# Substitutions in a minibinder against GreB

The target was transcription elongation factor GreB from Desulfallaceae.

Target sequence: MQERVELTKQTYENLIAGLVQVEEVKEDLLKDFFPDEIKERNKMMQTIENYISCVSQLAQNIKISETADNKLPMVLIGSEVDLEDLDYNETTKLRIMLPGEDMDIDDASCLSPIGTSLLLKKVGEEIAVQTPGGVCRYRVNAISLPYY

Starting binder sequence: MKKRKQLLRETYEESKKRLLELIEIAKENGVYEQNKKQIEFVSKIGEEIEKLLKDESGEALGLLESYVFFFRNGTKSIGKNVEKSIEELKENN

Predicted structure:
């Protein structure tokens, strides 16, 4: 039996607005990001479609509670994620976003390898991202949605 | 995304300068060998960042975002480990 996610009404509405935004921009966003890389564009579209499907299913099971702490069970676009580097026991933070002009250095595009790897991951789950130097391994320690 | 790529370039260049300083510090203080594996790991990521900075594709931008993140954090970790290695040598005298 899965416990239902509890969100305040405002956080729920923000979640739905964010999901609608992703649906509205996905085609143009991927054309802009992968203008000539058709294979990569199609692969990323499948990832975005799966994200939309999973988040839509999550939204159907959300319980509205005015006392909810608004912590998320999984990484969404817009989430701030606390990461632990498993190889060197270091911690860091990263916010996952749609690509845009106002991104900071501690933000990562949901279309980047690390951003894509984090989408839908739960607290306690690990990611492994391949690099030329080897595999970078992280654990998701916490997930939040700032600015609700 | 000219602004995003420029930010990534500047972040990488700052971290690269720091990494080169740490390598010299590690060699001068006799702790390079115990930090060599991590230094080589991060340095290989830097080599690929150099190539990606010349690539205009959207895929290259996505790789840059991840690799600059790993490079910057790896360099910070190397700094902590080099410092710890030096302190351990002083304590063993």
């Amino acid at each position: 039996m899965q416990e239902r996610v509890e969100l305040t009404k405002q956080t729920y509405e923000n979640l739905i607005a964010g999901l609608v935004q992703v649906e509205e921009v996905k085609e143009d966003l991927l054309k802009d990001f992968f203008p000539d890389e058709i294979k990569e564009r199609n692969k990323m579209m499948q990832t975005i479609e799966n994200y939309i499907s999973c988040v839509s299913q999550l939204a159907q099971n959300i319980k509205i509670s005015e006392t909810a702490d608004n912590k998320l069970p999984m990484v969404l676009i817009g989430s701030e994620v606390d990461l632990e580097d498993l190889d060197y026991n270091e911690t860091t933070k990263l916010r996952i976003m749609l690509p845009g002009e106002d991104m900071d250095i501690d933000d990562a595009s949901c279309l980047s390898p690390i951003g894509t790897s984090l989408l839908l991951k739960k607290v306690g789950e690990e990611i492994a991202v391949q690099t030329p130097g080897g595999v970078c391994r992280y654990r998701v320690n916490a997930i939040s949605l700032p600015y609700y | 995304m000219k602004k995003r790529k420029q930010l990534l370039r500047e972040t990488y260049e700052e971290s690269k300068k720091r990494l080169l300083e740490l390598i010299e510090i590690a060699k001068e203080n006799g702790v390079y060998e115990q930090n060599k594996k991590q230094i080589e790991f991060v340095s290989k990521i830097g080599e690929e960042i150099e190539k990606l900075l010349k690539d205009e594709s959207g895929e290259a931008l996505g790789l840059l975002e991840s690799y600059v993140f790993f490079f910057r954090n790896g360099t910070k970790s190397i700094g902590k480990n080099v410092e710890k290695s030096i302190e351990e040598l002083k304590e063993n005298n």

Every structure and effect reported here came from a model's prediction of the interface, not from measurement.

## p.Phe70Leu

With p.Phe70Leu in place, the binder appeared to match its parent, the starting design, in predicted binding. On the binder's third helix, Phe70 had rested against target residues Ile114, Val129, Thr131, Cys136 and Tyr138. Leucine reached only the last two, while binder Leu63 picked up target Pro113. The ring's broad reach seemed dispensable, but the substitution was not kept.

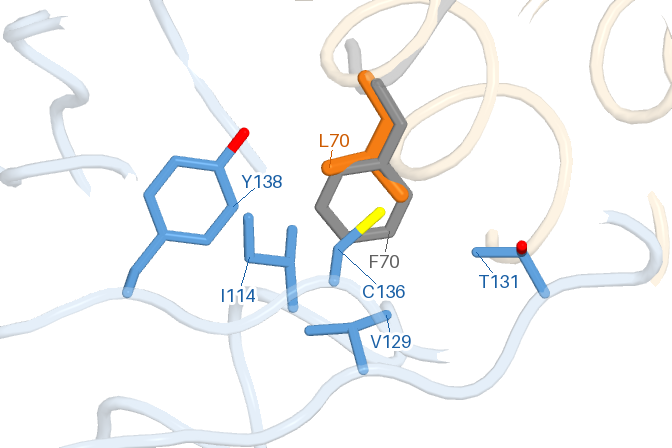
p.Phe70Leu, with the old side chain in gray, the new one in orange, and target Ile114, Val129, Thr131, Cys136 and Tyr138 in blue. Here and below, any dashes link polar atoms that lie close in one sampled model; the description keeps to bonds found in a majority of the models.

## p.Leu61Phe

With p.Leu61Phe present, the binder's hold on GreB was predicted to stay about the same. Leucine and phenylalanine at this third-helix position both leaned on target Phe33. The aromatic ring found no additional partner, and the parent kept its leucine.

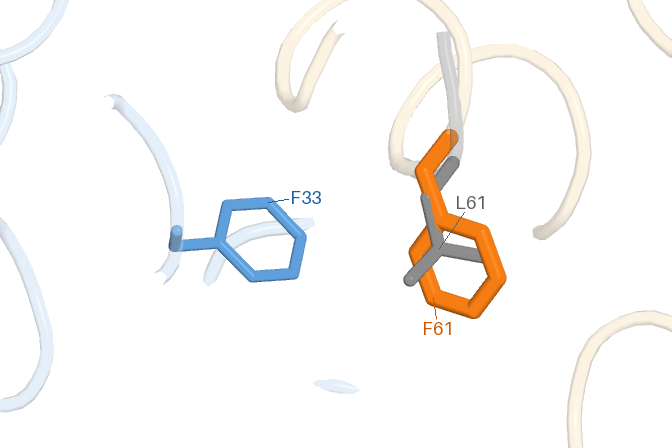
p.Leu61Phe beside target Phe33.

## p.Ser66Glu

Per the model, p.Ser66Glu probably impaired recognition of GreB severely, and it was dropped. Ser66, on the binder's third helix, had sat against target Pro113 and Ile114 and hydrogen-bonded to the Ile114 backbone. Glutamate kept these contacts and added target Val129, although binder Leu61 lost touch with target Phe33. The likely cost was crowding a longer, charged side chain into a largely nonpolar site.

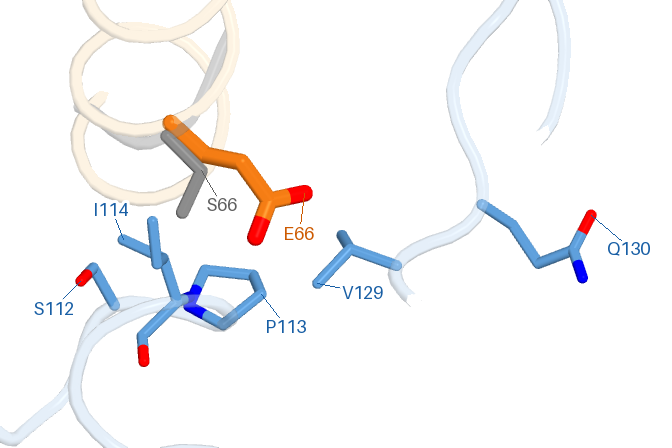
p.Ser66Glu among target Ser112, Pro113, Ile114, Val129 and Gln130.

## p.Ser66Thr

As a variant of the parent, p.Ser66Thr was a stronger predicted binder, and it became the new parent. Threonine preserved serine's packing against target Pro113 and Ile114, along with the backbone hydrogen bond. Nearby, binder Leu63 gained target Pro113, while binder Leu61 lost target Phe33. Threonine retains a hydroxyl and adds just one methyl group, which may have filled the site more snugly.

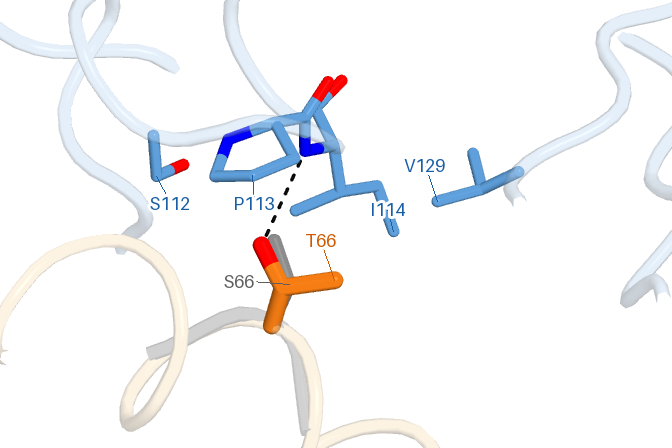
p.Ser66Thr with target Ser112, Pro113, Ile114 and Val129.

## p.Lys44Met

When the binder underwent p.Lys44Met, its complex with GreB was expected to form about as readily as before. Lys44, on the second helix, had touched target Gly133. Methionine also reached target Pro132, and binder Leu61 regained target Phe33. The extra nonpolar contact brought no clear benefit, so lysine stayed.

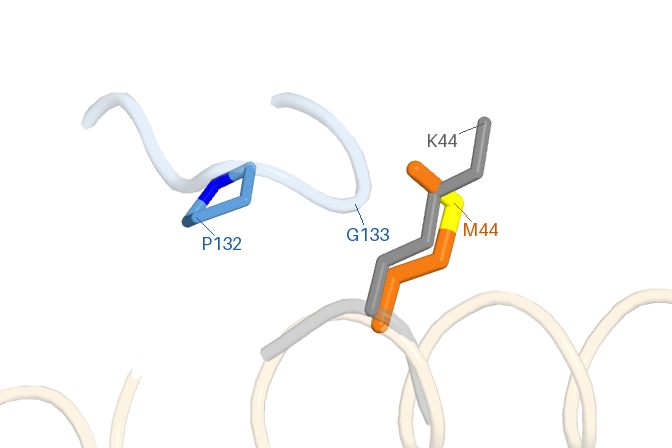
p.Lys44Met next to target Pro132 and Gly133.

## p.Leu7His

For p.Leu7His against GreB, the prediction was essentially no effect. Leu7, on the binder's first helix, had lain against target loop residues Asp104 and Ile105, whereas histidine only grazed Met103 and Ile105. Close packing here apparently contributed little, and the parent was unchanged.

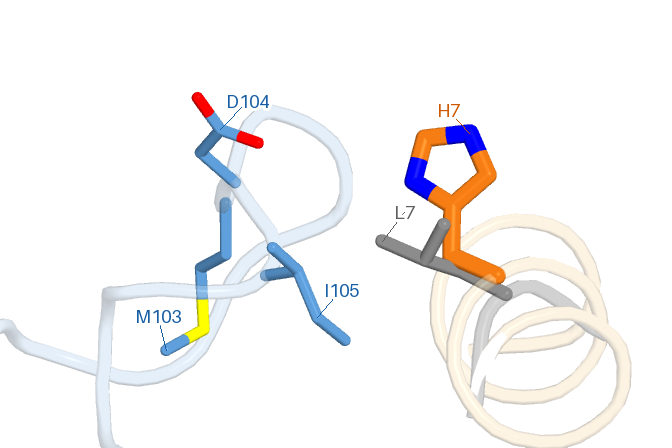
p.Leu7His near target Met103, Asp104 and Ile105.

## p.Phe70Leu, revisited

With p.Phe70Leu now alongside Thr66, the modelled binder again appeared to match the parent. As before, leucine kept target Cys136 and Tyr138 and gave up Ile114, Val129 and Thr131. It was not carried forward, but the repeat strengthened the inference that this position did not need an aromatic ring.

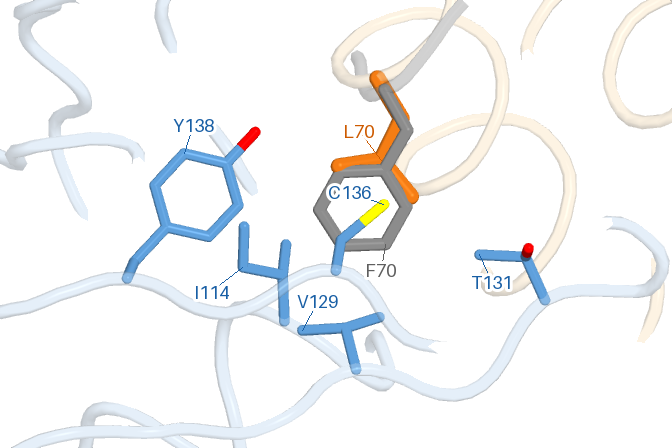
p.Phe70Leu facing target Ile114, Val129, Thr131, Cys136 and Tyr138.

## p.Phe70Ile

Once p.Phe70Ile was present, the binder's hold on GreB was predicted to tighten, and Ile70 joined Thr66 in the parent. Of phenylalanine's target partners, isoleucine retained only Cys136, so the contacts did not explain the gain. Smaller size alone was an unlikely reason, since leucine is equally small and had been neutral. Isoleucine branches closer to the backbone, and that shape may have fitted better.

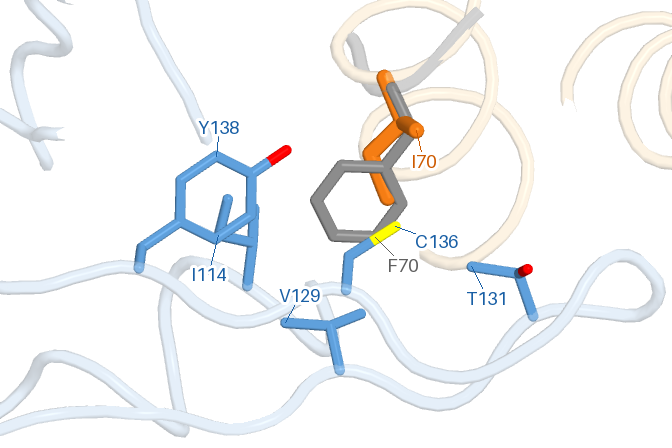
p.Phe70Ile with target Ile114, Val129, Thr131, Cys136 and Tyr138.

## p.Glu65Ser

According to the model, p.Glu65Ser probably did great harm to recognition of GreB. From the binder's third helix, Glu65 had hydrogen-bonded to the backbone of target Ser109. Serine lost that bond and merely brushed target Asp107. A carboxylate is a good acceptor for a backbone amide, and serine was presumably too short to stand in for it. Glutamate stayed.

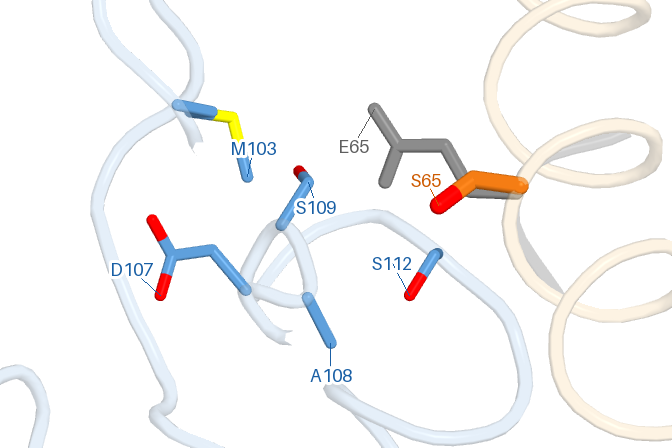
p.Glu65Ser amid target Met103, Asp107, Ala108, Ser109 and Ser112.

## p.Gly62Leu

The p.Gly62Leu variant was computed to be a stronger binder than its parent. Gly62, on the third helix, had made only glancing contact with target Ser112 and Pro113. Leucine settled against target Phe33, Phe34, Leu111 and Ser112, plausibly filling a mostly hydrophobic space that glycine had left empty. Its greater preference for helices may also have helped. The parent now carried Leu62, Thr66 and Ile70.

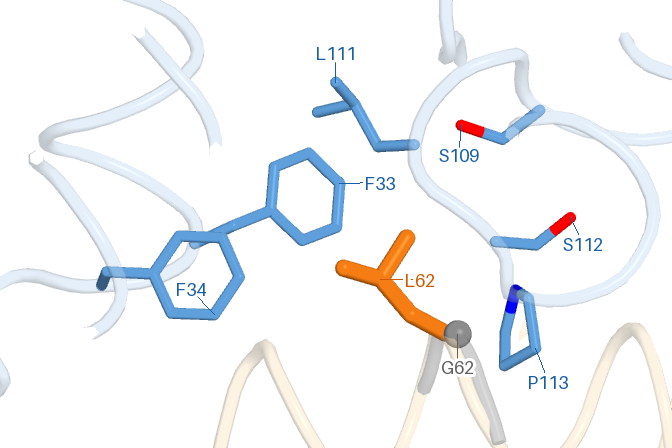
p.Gly62Leu among target Phe33, Phe34, Ser109, Leu111, Ser112 and Pro113.

## p.Lys80Gln

After p.Lys80Gln, the complex was predicted to form about as readily as the parent's. Lys80, farther along the binder's third helix, had made a salt bridge with target Glu90, which neutral glutamine scarcely reached. Salt bridges often yield little when water competes for both charges, as may have happened here. The substitution was not adopted.

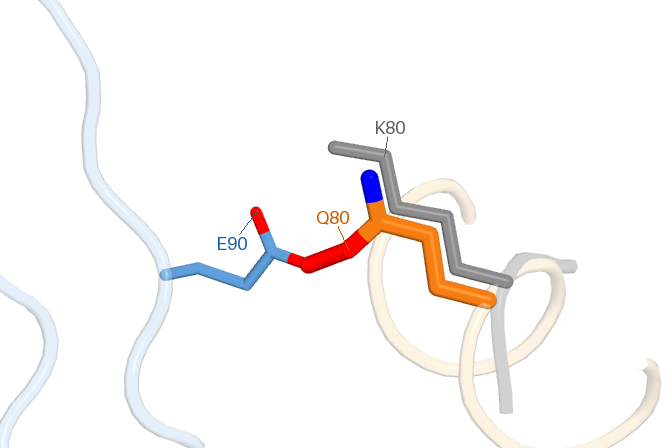
p.Lys80Gln opposite target Glu90.

## p.Leu63Trp

The computed verdict on p.Leu63Trp against GreB was no appreciable effect. Leu63, on the third helix, had only skimmed target Pro113 in this parent, and tryptophan made fuller contact. Binder Glu65 also gained packing with target Ala108 and a hydrogen bond to target Ser112, while binder Asn73 hydrogen-bonded to target Asp85. These additions did not translate into a better design, and leucine remained.

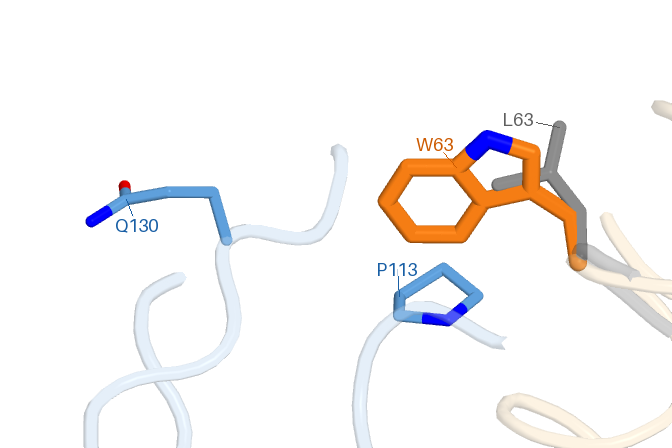
p.Leu63Trp beside target Pro113 and Gln130.

## p.Glu65Trp

With p.Glu65Trp in place, the binder appeared to fall far short of the parent in predicted binding, and the variant was set aside. Tryptophan lay against target Asp107 and Ala108, and binder Leu63 gained target Pro113, but the hydrogen bond to target Ser109 disappeared. Both a small and a large replacement had now fared badly, suggesting that glutamate's bond or charge mattered more than bulk.

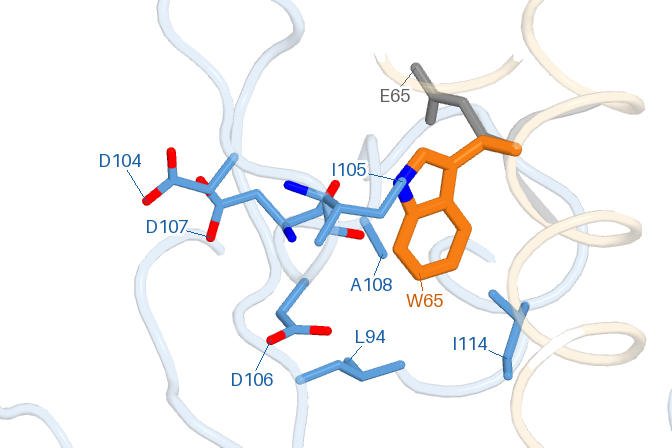
p.Glu65Trp with target Leu94, Ile114 and the stretch from Asp104 to Ala108.

## p.Asn73Ser

With p.Asn73Ser present, the binder's grip was expected to hold steady. Asn73, on the third helix, had been in marginal contact with target Thr92, and the shorter serine had no consistent partner. There was probably little to lose, and the parent stayed as it was.

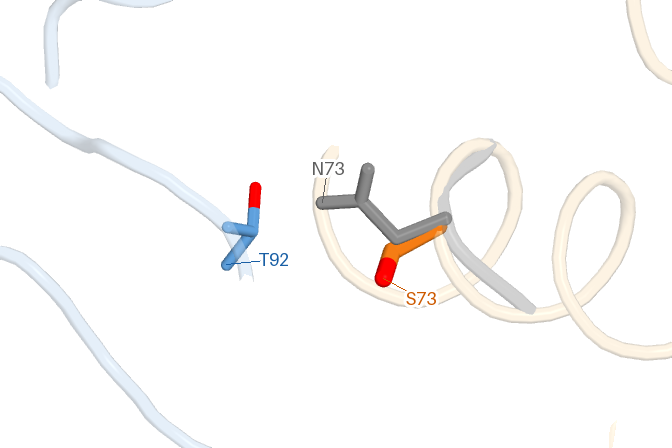
p.Asn73Ser near target Thr92.

## p.Thr66Ile

Per the model, p.Thr66Ile probably weakened recognition of GreB sharply, so threonine was retained. Isoleucine still met target Pro113 and Ile114 and added Val129, while binder Glu65 gained contact with target Ser112. Without a hydroxyl, however, it lost the hydrogen bond to the target's Ile114 backbone. Glutamate had kept that bond and still done poorly, so the site seemed to require a side chain that was small and uncharged as well as able to hydrogen-bond.

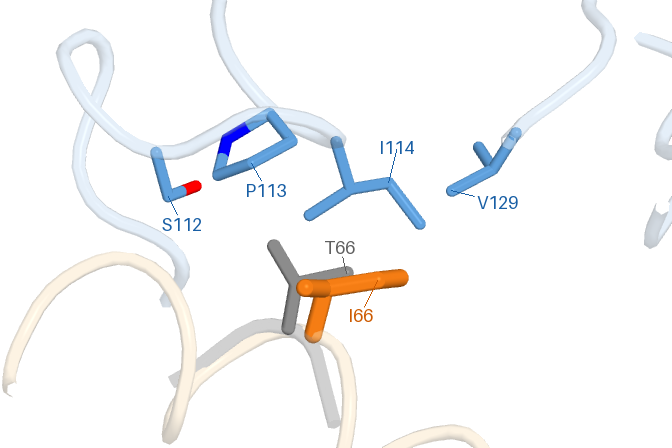
p.Thr66Ile facing target Ser112, Pro113, Ile114 and Val129.

## p.Phe69Leu

As a variant of the parent, p.Phe69Leu was predicted to be about equally effective, and it was not kept. Phe69, on the third helix, had covered target Thr92, Leu94 and Ile114, whereas leucine reached only Leu94. Elsewhere, binder Leu8 replaced Leu7 against target Ile105, binder Arg4 hydrogen-bonded to the backbone of target Met103, and binder Phe41 met target Tyr88. Those adjustments may have offset the lost packing.

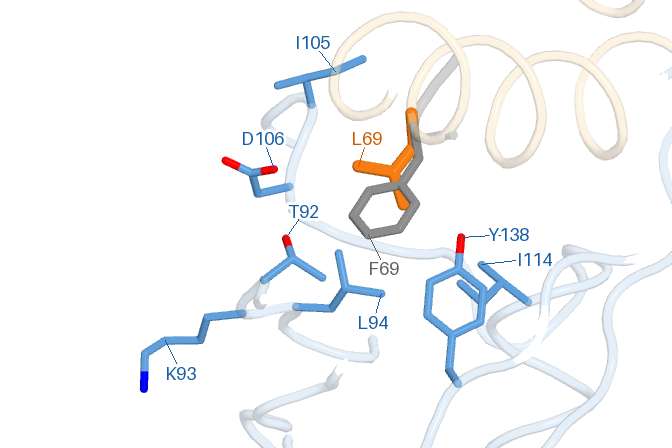
p.Phe69Leu among target Thr92, Lys93, Leu94, Ile105, Asp106, Ile114 and Tyr138.

## p.Lys3Ile

When the binder took on p.Lys3Ile, the modelled complex formed about as readily as before. Lys3, early in the first helix, had hardly touched target Glu101. The variant made a backbone hydrogen bond to that residue, an interaction that isoleucine's nonpolar side chain could not itself supply. It brought no evident advantage, and lysine stayed.

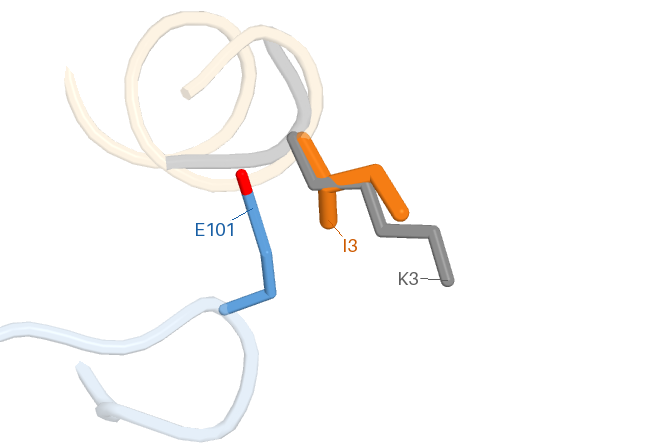
p.Lys3Ile next to target Glu101.

## p.Gly62Leu/p.Ser66Thr/p.Phe70Ile

The best design overall combined p.Gly62Leu/p.Ser66Thr/p.Phe70Ile, on successive turns of the third helix. Each had helped when added individually to its parent. Together they gave a far better predicted binder than the starting design, with a confidently modelled interface.

Final binder sequence: MKKRKQLLRETYEESKKRLLELIEIAKENGVYEQNKKQIEFVSKIGEEIEKLLKDESGEALLLLETYVFIFRNGTKSIGKNVEKSIEELKENN

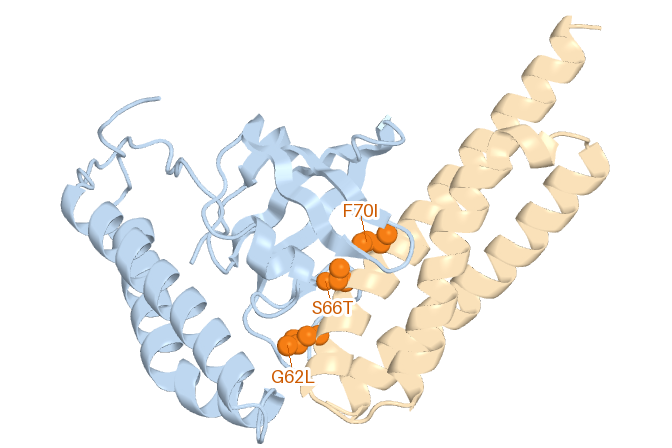
The whole final complex, with GreB in pale blue, the binder in pale orange, and the side chains of p.Gly62Leu/p.Ser66Thr/p.Phe70Ile as orange spheres.

## What GreB wanted from a binder

The predictions favored a helix that paired hydrogen bonds to the target's backbone with well-fitted hydrophobic side chains. The most sensitive binder positions tested were 65, where glutamate reached target Ser109, and 66, where a small hydroxyl-bearing residue, preferably threonine, bonded to target Ile114. On either side, the model preferred leucine at binder position 62, against target Phe33, Phe34 and Leu111, and isoleucine at 70, against target Cys136.

Binder positions 3, 7, 44, 61, 63, 69, 73 and 80 each tolerated the one replacement tried, without clear gain. Other contacts, including binder Arg4 with the target backbone at Asp104 and Asp107 and binder Arg72 with target Asp106, persisted but went untested.

The changes to avoid, according to the predictions, were giving up glutamate at 65 and putting a long charged or purely nonpolar side chain at 66. Extra packing rescued neither position.